A minibinder for an actinomycete single-stranded DNA-binding protein

The starting design is a 93-residue minibinder that sits against the strands and nearby loops of its target, a single-stranded DNA-binding protein from Actinomycetes. All structures and binding effects here are computed rather than measured, and may be mistaken.

Target sequence: MRNELPLTVIGNLVDDPELRFTSAGVPVARFTVASTPRVFDRDSNAWRDGEPTFMDCSAWRQLAENLAGSVSKGSRVVVAGRLRTDRWETPEGEKRSRMVLDVDDVGASMTFATVTITRTTRPVPSRETAPDDPWATASPVRPAEAVGGAEALAGEPPF

Starting design: GPDYYKNVERSAKLVTLIVDGKEREYDVEIERDKKTGDIYALIRPVNRAEETSIEEKLEVLKQVFPDYSEEELRRRVEAYPNISLYPIPRPAQ

Here is the predicted structure of the unmutated complex.
């Protein structure tokens, strides 16, 4: 029994995602989604924005890199994840806590936008890119294939 | 993953500014990587619905990092107006 708290949040990024790498080289992206409900206002007989909810989110590994390169402040997203409490103690002994959504997946909201999907590719050594110096193994990252058939310079992918 | 924080020292500071004659409060979380010494400051208004201007971010960072030059801090906030997590350069040795 895992007792997880699944949550889906739809809303707008309040700032650009912050992409960092741990000391072990693991990517982490942190961002906040503002979710604003629509509520009916009887006095004006019209719908209006209610109070926003701000959800702090953390994403890891390849998802973190993909989303940090894909969305920015103001982007509308659909975020699925698991809610937890983040707790820590400051050096002065002060106990702090914050609710965080551990992100499982993020998609662009298409309610007001269209998207173009670019598949991520892992760098692969090409038959033509082997370095002459066996100690200098650097392979260029293959460029995104958003333009049809354009080959990147056949250098080594950076990795 | 979840072990990210075991190598990070996390502290917090509440900063108050006067903006247009009104008090505004900011939660500032400070993270220091224990291995590299890299410092990051996350600036959040306590009222999360309020936008934080570039000048407000600068004044917050000046209070948290009084030993850094205003020019250096200003350069960072002006270069990255759409973020809330600021890398803070280590002081020169």
């Amino acid at each position: 029994m895992r007792n997880e708290l699944p949550l889906t949040v739809i809303g707008n990024l309040v700032d650009d995602p912050e992409l960092r790498f741990t000391s072990a080289g693991v990517p982490v992206a942190r961002f906040t989604v503002a979710s604003t409900p629509r509520v009916f206002d009887r006095d004006s007989n019209a719908w209006r924005d209610g109070e926003p909810t701000f959800m702090d989110c953390s994403a890891w590994r390849q998802l973190a890199e993909n989303l940090a390169g894909s969305v920015s402040k103001g982007s509308r997203v659909v975020v699925a994840g698991r809610l937890r409490t983040d707790r820590w103690e400051t050096p002065e002994g002060e106990k702090r806590s914050r609710m965080v959504l551990d992100v499982d997946d993020v998609g662009a909201s298409m309610t007001f936008a269209t998207v173009t999907i670019t598949r991520t590719t892992r760098p692969v050594p090409s038959r033509e890119t082997a370095p002459d110096d066996p100690w200098a193994t650097a392979s260029p990252v293959r460029p995104a294939e958003a333009v049809g058939g354009a080959e990147a310079l056949a250098g080594e992918p950076p990795f | 993953g979840p072990d990210y924080y075991k190598n990070v020292e996390r502290s917090a500071k509440l900063v108050t500014l006067i903006v247009d004659g009104k008090e505004r409060e900011y939660d500032v979380e400070i993270e220091r990587d224990k291995k590299t010494g890299d410092i990051y400051a996350l600036i959040r208004p306590v009222n999360r619905a309020e936008e934080t201007s570039i000048e407000e971010k600068l004044e917050v960072l000046k209070q948290v990092f009084p030993d850094y030059s205003e020019e250096e801090l200003r350069r960072r906030v002006e270069a990255y107006p759409n973020i809330s997590l600021y890398p803070i350069p280590r002081p020169a040795q």

The binder's first helix lays Tyr4 against target Arg20, Thr22 and Trp60. From its strands, Arg10 forms a salt bridge with target Asp86, Glu29 with Arg98, Glu31 with Arg20 and Arg30, and Arg44 with Asp56. Its loops reach target Asp15, Asp16, Phe54 and Lys73, among others. Each mutant is made from and compared with the working design, meaning the best so far.

1. What happens with alanine in place of binder Gly1, arginine in place of Asp33, aspartate in place of Arg48 and methionine in place of Ile83? The result is a large predicted loss. Binder Arg48 forms a salt bridge with target Asp56, hydrogen-bonds to Thr32 and lies against Phe54, while the other three positions make little or no contact. The mutant cannot be placed reliably, but a short acid facing Asp56 is a plausible cause.

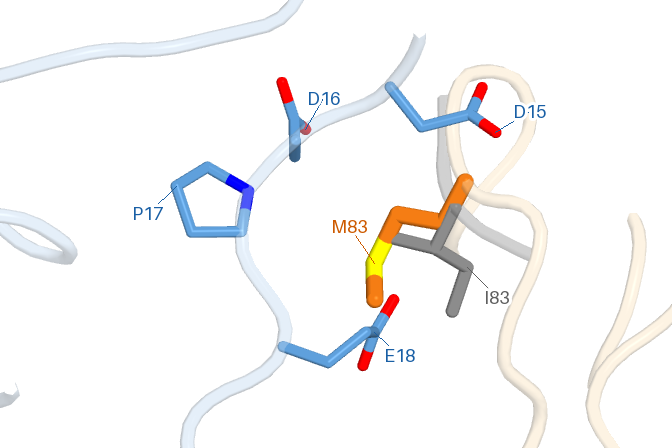
Methionine (orange) in place of binder Ile83 (gray), overlaid on the earlier pose, with target Asp15 to Glu18 in blue. Dashes in these pictures mark polar contacts in a single prediction; the text follows the consensus of the predictions, so the two can differ.

2. How does the binder fare with alanine in place of Ile83 and methionine in place of Leu85? Predicted affinity is higher, and this becomes the working design. Binder Ile83 grazes target Asp15, Asp16 and Glu18, whereas alanine grazes only Asp15. Methionine rests on target Glu18, as leucine does. The binder shifts, and its Ser84 trades a hydrogen bond to target Asp15 for packing. Less hydrophobic bulk beside these acids, or a more flexible residue 85, may let it settle better.

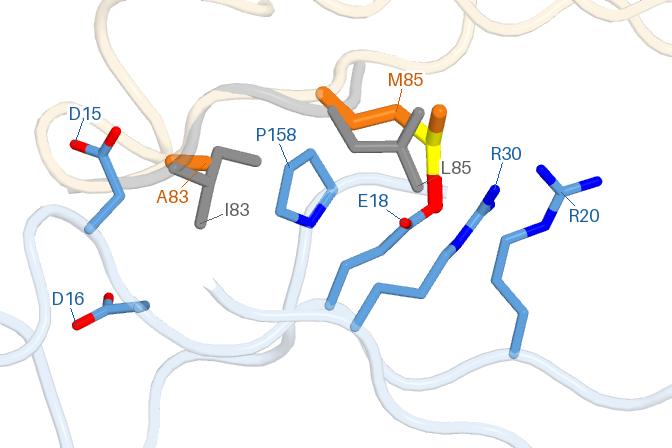
Alanine and methionine in place of binder Ile83 and Leu85, with target Asp15, Asp16, Glu18, Arg20 and Arg30.

3. What of phenylalanine in place of both Glu9 and Arg44, tryptophan in place of Ala49 and threonine in place of Glu51? This mutant is expected to be a much weaker binder, and its position on the target is uncertain. It gives up two salt bridges, binder Arg44 to target Asp56 and binder Glu51 to target Lys73. Tryptophan may also be too large where Ala49 meets target Phe54.

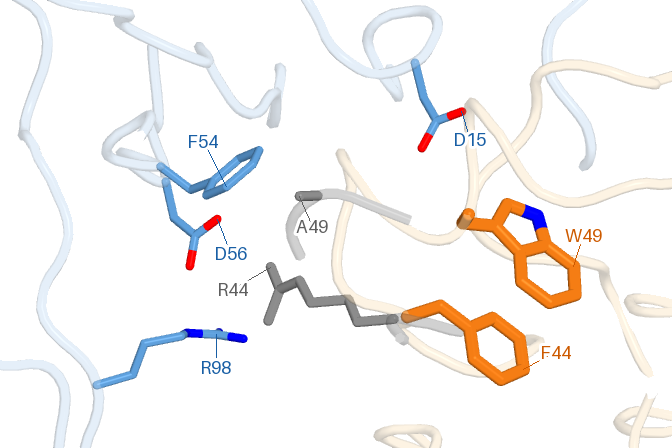
Phenylalanine and tryptophan in place of binder Arg44 and Ala49, overlaid on the earlier pose, with target Phe54, Asp56 and Arg98.

4. What follows from valine in place of Ala12 and glycine in place of Leu42? The pair is predicted to destabilize the complex greatly, and no dependable pose emerges. Binder Ala12 only brushes target Thr90 and Arg96, and Leu42 only brushes Arg98, so contacts explain little. Glycine favors strands poorly and may undermine the one carrying binder Tyr40 and Arg44.

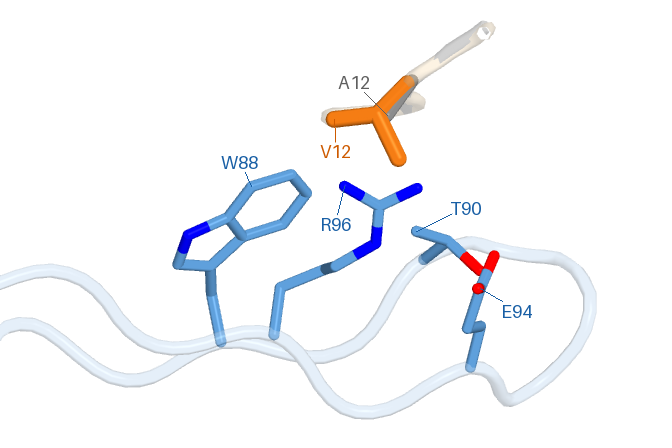
Valine in place of binder Ala12, overlaid on the earlier pose, with target Trp88, Thr90 and Arg96.

5. What is the effect of isoleucine in place of Glu29, alanine in place of Tyr40, lysine in place of Glu51 and valine in place of Ala83? Predicted affinity is far lower. With no reliable pose, the old contacts are the only guide. The binder loses the acids that pair with target Arg98 and Lys73, along with the ring that covers target Arg20. Its new lysine may also repel Lys73.

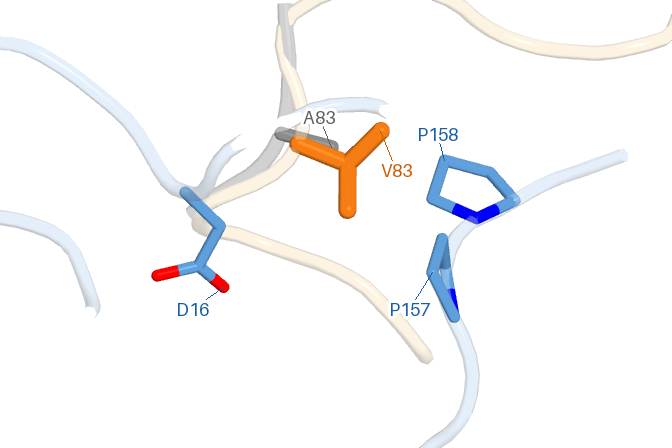
Valine in place of binder Ala83, overlaid on the earlier pose, with target Asp16, Pro157 and Pro158.

6. How about arginine in place of Tyr40 and histidine in place of Arg44? These bring a large predicted loss. Binder Arg40 gains a salt bridge to target Glu18 but lies against the like-charged Arg20. Binder His44 hydrogen-bonds to target Arg98 without replacing the bridge to Asp56, and in the shifted pose binder Ala49 no longer packs against target Phe54. The new ion pair apparently cannot repay these costs.

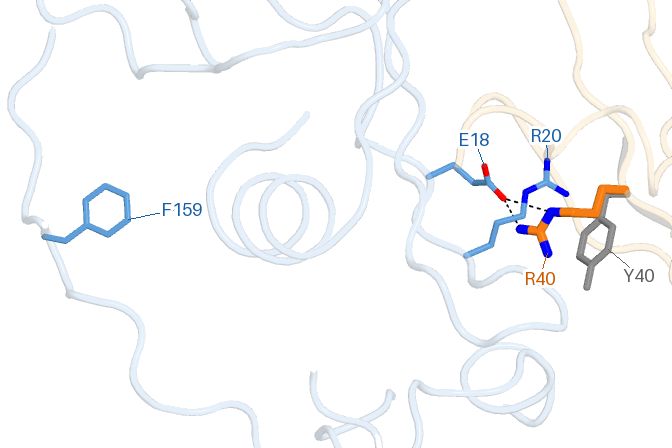
Arginine in place of binder Tyr40, with target Glu18 and Arg20.

7. What comes of glycine in place of Ala49 and valine in place of Ala83? The mutant is expected to be a weaker binder. Without its methyl group, binder residue 49 hardly reaches target Phe54, while valine skims the same three acids as the original isoleucine. The pose moves, bringing binder Lys35 onto target Ser23 and restoring the hydrogen bond from Ser84 to target Asp15. Either thinner cover on Phe54 or renewed bulk at 83 could be responsible.

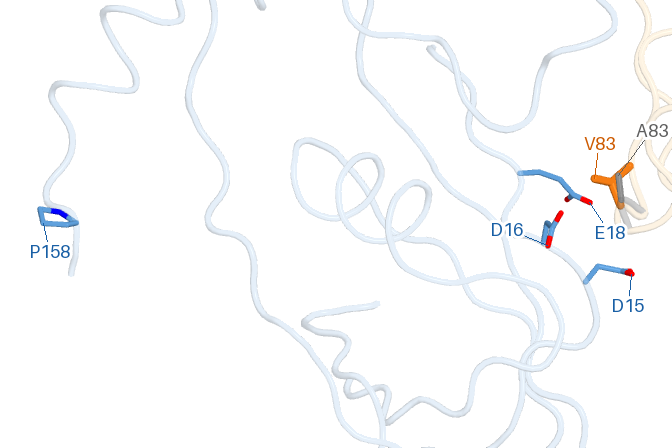
Valine in place of binder Ala83, with target Asp15, Asp16 and Glu18.

8. What do proline in place of Arg10 and asparagine in place of Tyr80 do? They are predicted to destabilize the complex severely, leaving its arrangement unresolved. Binder Arg10 pairs with target Asp86 and lies on Trp88. Proline has neither that charge nor that reach, and may distort the strand. Binder Tyr80 has no lasting target contact, though it could matter to the fold.

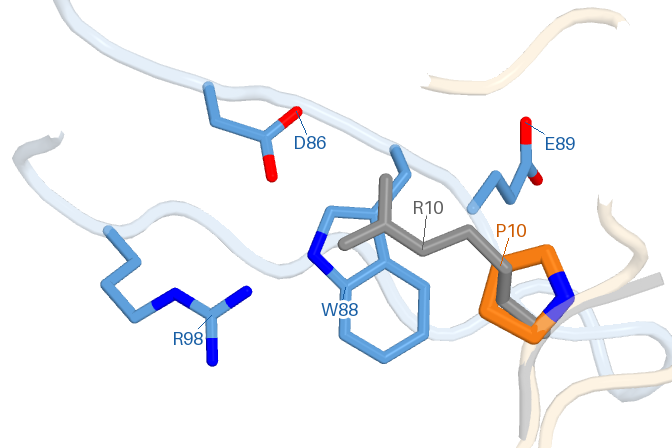
Proline in place of binder Arg10, overlaid on the earlier pose, with target Asp86, Trp88 and Arg98.

9. Where do lysine in place of Arg48 and tyrosine in place of Ala49 lead? Predicted affinity is much lower. Lysine still touches target Phe54 but lacks arginine's links to Thr32 and Asp56. As the binder shifts, tyrosine leaves Phe54 to meet target Pro52 and hydrogen-bond to the target's own Glu51. This suggests that the site suits arginine's branched, multi-donor tip and a small neighbor, although the two effects are not separated.

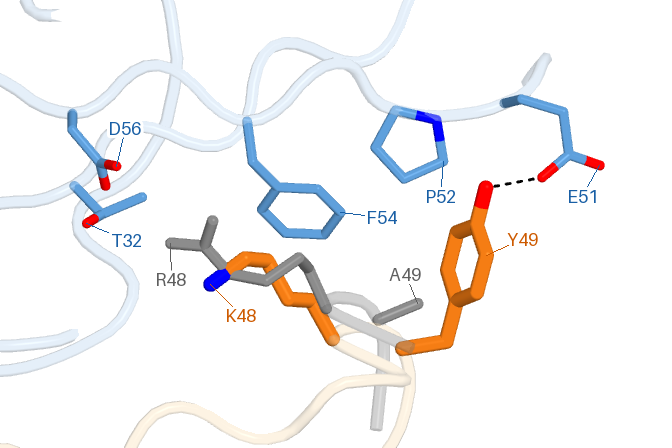
Lysine and tyrosine in place of binder Arg48 and Ala49, with target Thr32, Glu51, Pro52, Phe54 and Asp56.

10. What happens with lysine in place of Arg10, arginine in place of Glu31, alanine in place of Arg44 and aspartate in place of Arg48? The predicted loss is large, and the mutant finds no convincing pose. Both binder arginines that pair with target Asp56 are gone, and a positive charge replaces the acid serving target Arg20 and Arg30. Mismatched charge is the likely explanation.

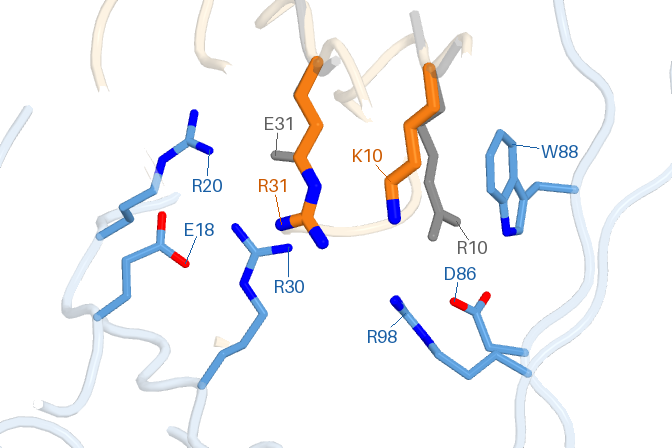
Lysine and arginine in place of binder Arg10 and Glu31, overlaid on the earlier pose, with target Arg20, Arg30, Asp86 and Trp88.

11. How does the design respond to serine in place of both Arg10 and Ala83, leucine in place of Ala12 and arginine in place of Glu29? It is expected to be a far weaker binder, with no trustworthy placement. Serine is probably too short to take over from binder Arg10 at target Asp86 and Trp88. Arginine at 29 could also turn the attraction to target Arg98 into repulsion.

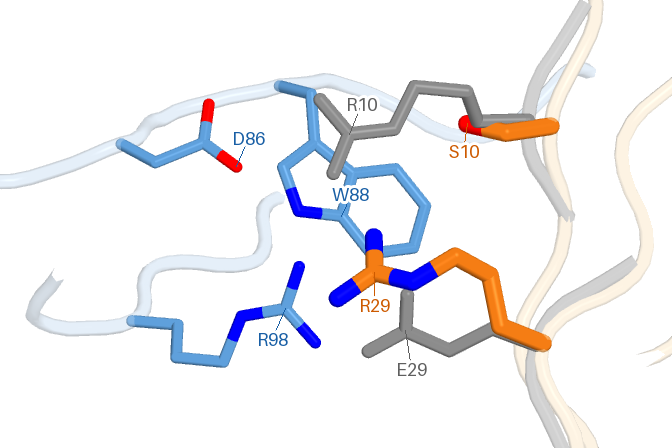
Serine and arginine in place of binder Arg10 and Glu29, overlaid on the earlier pose, with target Asp86, Trp88 and Arg98.

12. What of leucine in place of Ser11, tryptophan in place of Tyr40, glutamine in place of Glu51 and tyrosine in place of Pro87? Together they are predicted to destabilize the complex strongly. Leucine and tryptophan keep the contacts with target Pro91 and Arg20, and tyrosine adds one with Pro134. However, the salt bridge to target Lys73 becomes a hydrogen bond, the pose changes, and binder Asn7 loses a hydrogen bond to target Ser23. These polar losses may outweigh the extra packing.

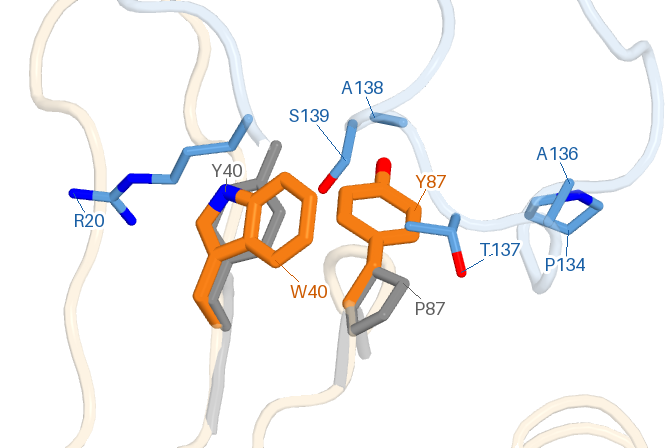
Tryptophan and tyrosine in place of binder Tyr40 and Pro87, with the old binder overlaid on the new pose beside target Arg20 and Pro134.

13. What results from valine in place of Ala12 and threonine in place of Ile39? Predicted affinity is about the same, so the working design stays. Valine rests on target Arg96, which alanine only brushes. Binder residue 39 remains out of steady contact, and Asn7 loses its hydrogen bond to target Ser23. Since valine is tolerated here, glycine at 42 is the likelier culprit in mutant 4.

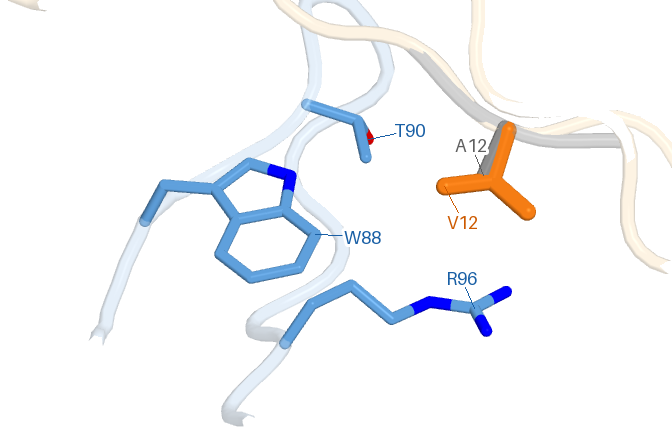
Valine in place of binder Ala12, with target Trp88, Thr90 and Arg96.

14. What about isoleucine in place of Val8, valine in place of Ala12, glutamine in place of Glu50 and phenylalanine in place of Met85? This is a predicted gain, and all four mutations enter the working design. Phenylalanine spans target Glu18 and Arg20, and an aromatic face generally suits arginine. Valine again meets target Arg96, while binder residues 8 and 50 have no steady contact. The pose shifts, with binder Ser84 regaining its hydrogen bond to target Asp15 and Asn7 losing its own to Ser23. The added packing may help, but no single mutation can be credited.

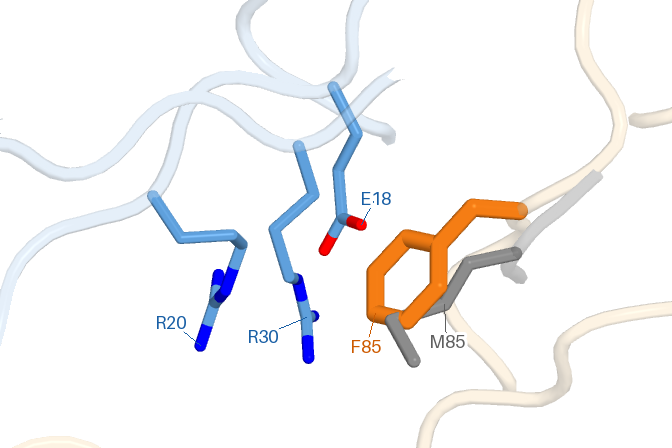
Phenylalanine in place of binder Met85, with target Glu18, Arg20 and Arg30.

15. How do tryptophan in place of Gly1 and methionine in place of Ser11 fare? A much weaker binder is expected. Tryptophan lies against target Trp60 and Arg61, where glycine scarcely reaches Trp60, and methionine keeps serine's contact with target Pro91. Meanwhile binder Tyr4 loses its packing with target Arg20 and Arg30. The bulky terminus may draw Tyr4 away from a more valuable position.

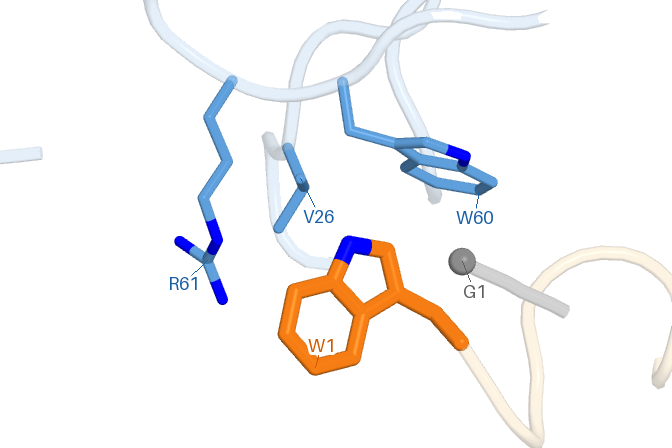
Tryptophan in place of binder Gly1, with target Val26, Trp60 and Arg61.

16. What follows from glutamate in place of Lys35 and methionine in place of Phe85? Predicted affinity is essentially unchanged, and neither mutation is kept. Binder residue 35 has no steady contact in either form. Methionine touches target Glu18 and Arg30 instead of Glu18 and Arg20, and binder Ser84 loses its hydrogen bond to target Asp15. Methionine seems a fair substitute, which cautions against crediting phenylalanine alone for mutant 14.

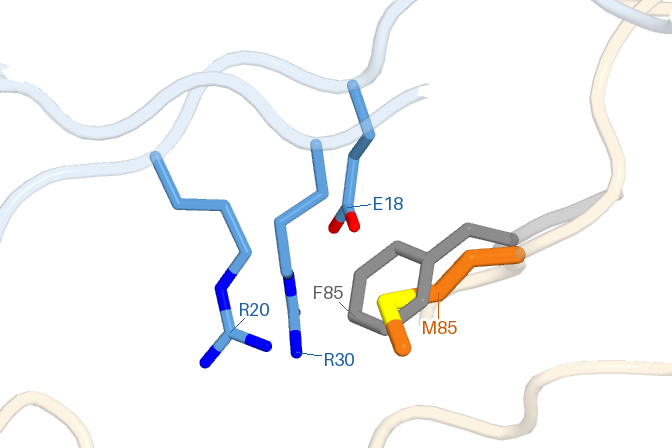
Methionine in place of binder Phe85, with target Glu18, Arg20 and Arg30.

17. What is the effect of leucine in place of Phe85 and glutamine in place of Pro87? There is a large predicted loss. Leucine keeps contact with target Glu18 but not Arg20, and binder Tyr4 stops packing against target Arg30. Leucine may fit less well than phenylalanine or methionine, consistent with mutant 2. Binder residue 87 has no steady contact either way, but losing proline could loosen the backbone.

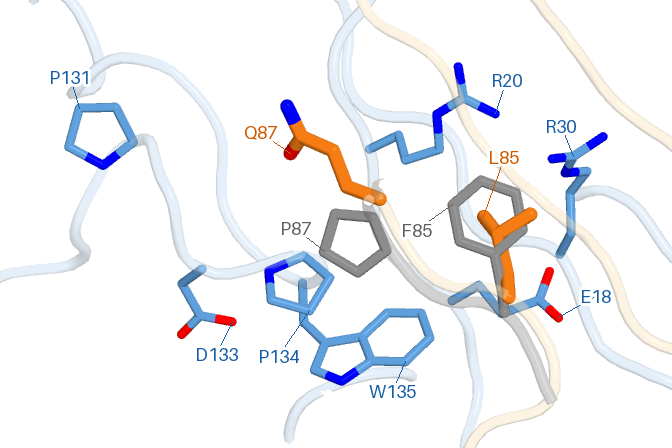
Leucine and glutamine in place of binder Phe85 and Pro87, with target Glu18, Arg20, Arg30 and Pro134.

18. What happens with tryptophan in place of Tyr4, glutamine in place of Glu31, histidine in place of Arg44 and methionine in place of Tyr80? Predicted affinity is far lower, and the pose is uncertain. Binder Tyr4 nestles among target Arg20, Thr22, Val28 and Arg30, hydrogen-bonding to Arg30, and tryptophan may not fit there. Removing the charges that pair with target Arg30 and Asp56 probably contributes too.

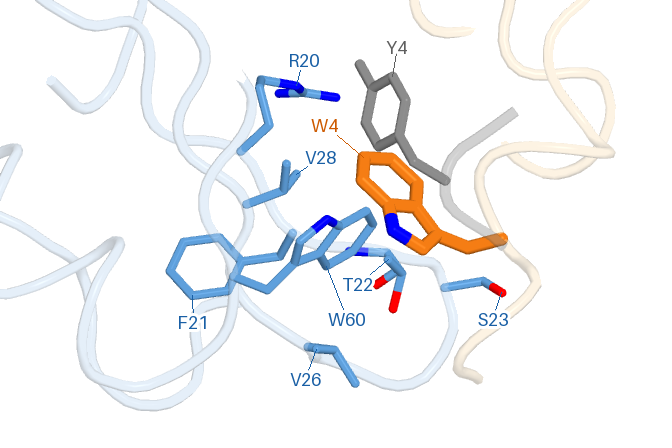
Tryptophan in place of binder Tyr4, overlaid on the earlier pose, with target Arg20, Thr22, Val28 and Trp60.

The best design is mutant 14, which is expected to be a much stronger binder than the start and has a confidently predicted interface. It carries isoleucine in place of Val8, valine in place of Ala12, glutamine in place of Glu50, alanine in place of Ile83 and phenylalanine in place of Leu85.

Final design: GPDYYKNIERSVKLVTLIVDGKEREYDVEIERDKKTGDIYALIRPVNRAQETSIEEKLEVLKQVFPDYSEEELRRRVEAYPNASFYPIPRPAQ

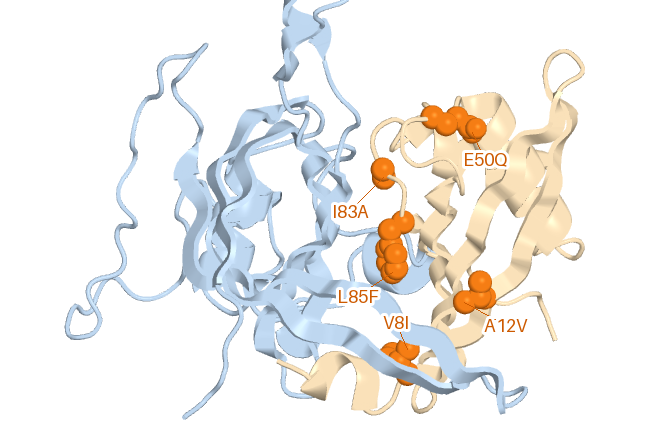
The final complex, with the target pale blue, the binder pale orange and side chains that differ from the start as orange spheres.

The predictions favor a binder that matches this target's mixed charges. That means arginine at binder positions 44 and 48 for target Asp56, arginine at 10 for Asp86 and Trp88, and glutamate at 29, 31 and 51 for Arg98, Arg30 and Lys73, respectively. Around target Glu18, Arg20 and Arg30, they favor tyrosine at binder positions 4 and 40, with phenylalanine or methionine at 85. Small side chains appear to suit the other sites: alanine at 49 against target Phe54, alanine at 83 beside Asp15, and alanine or valine at 12 near Arg96.

They disfavor removing or reversing the paired charges, putting proline at 10 or glycine at 42 in the binder's strands, and adding large rings at 1 or 49, even where these make new contacts. Every mutant combines mutations, so each preference for a single position remains an inference.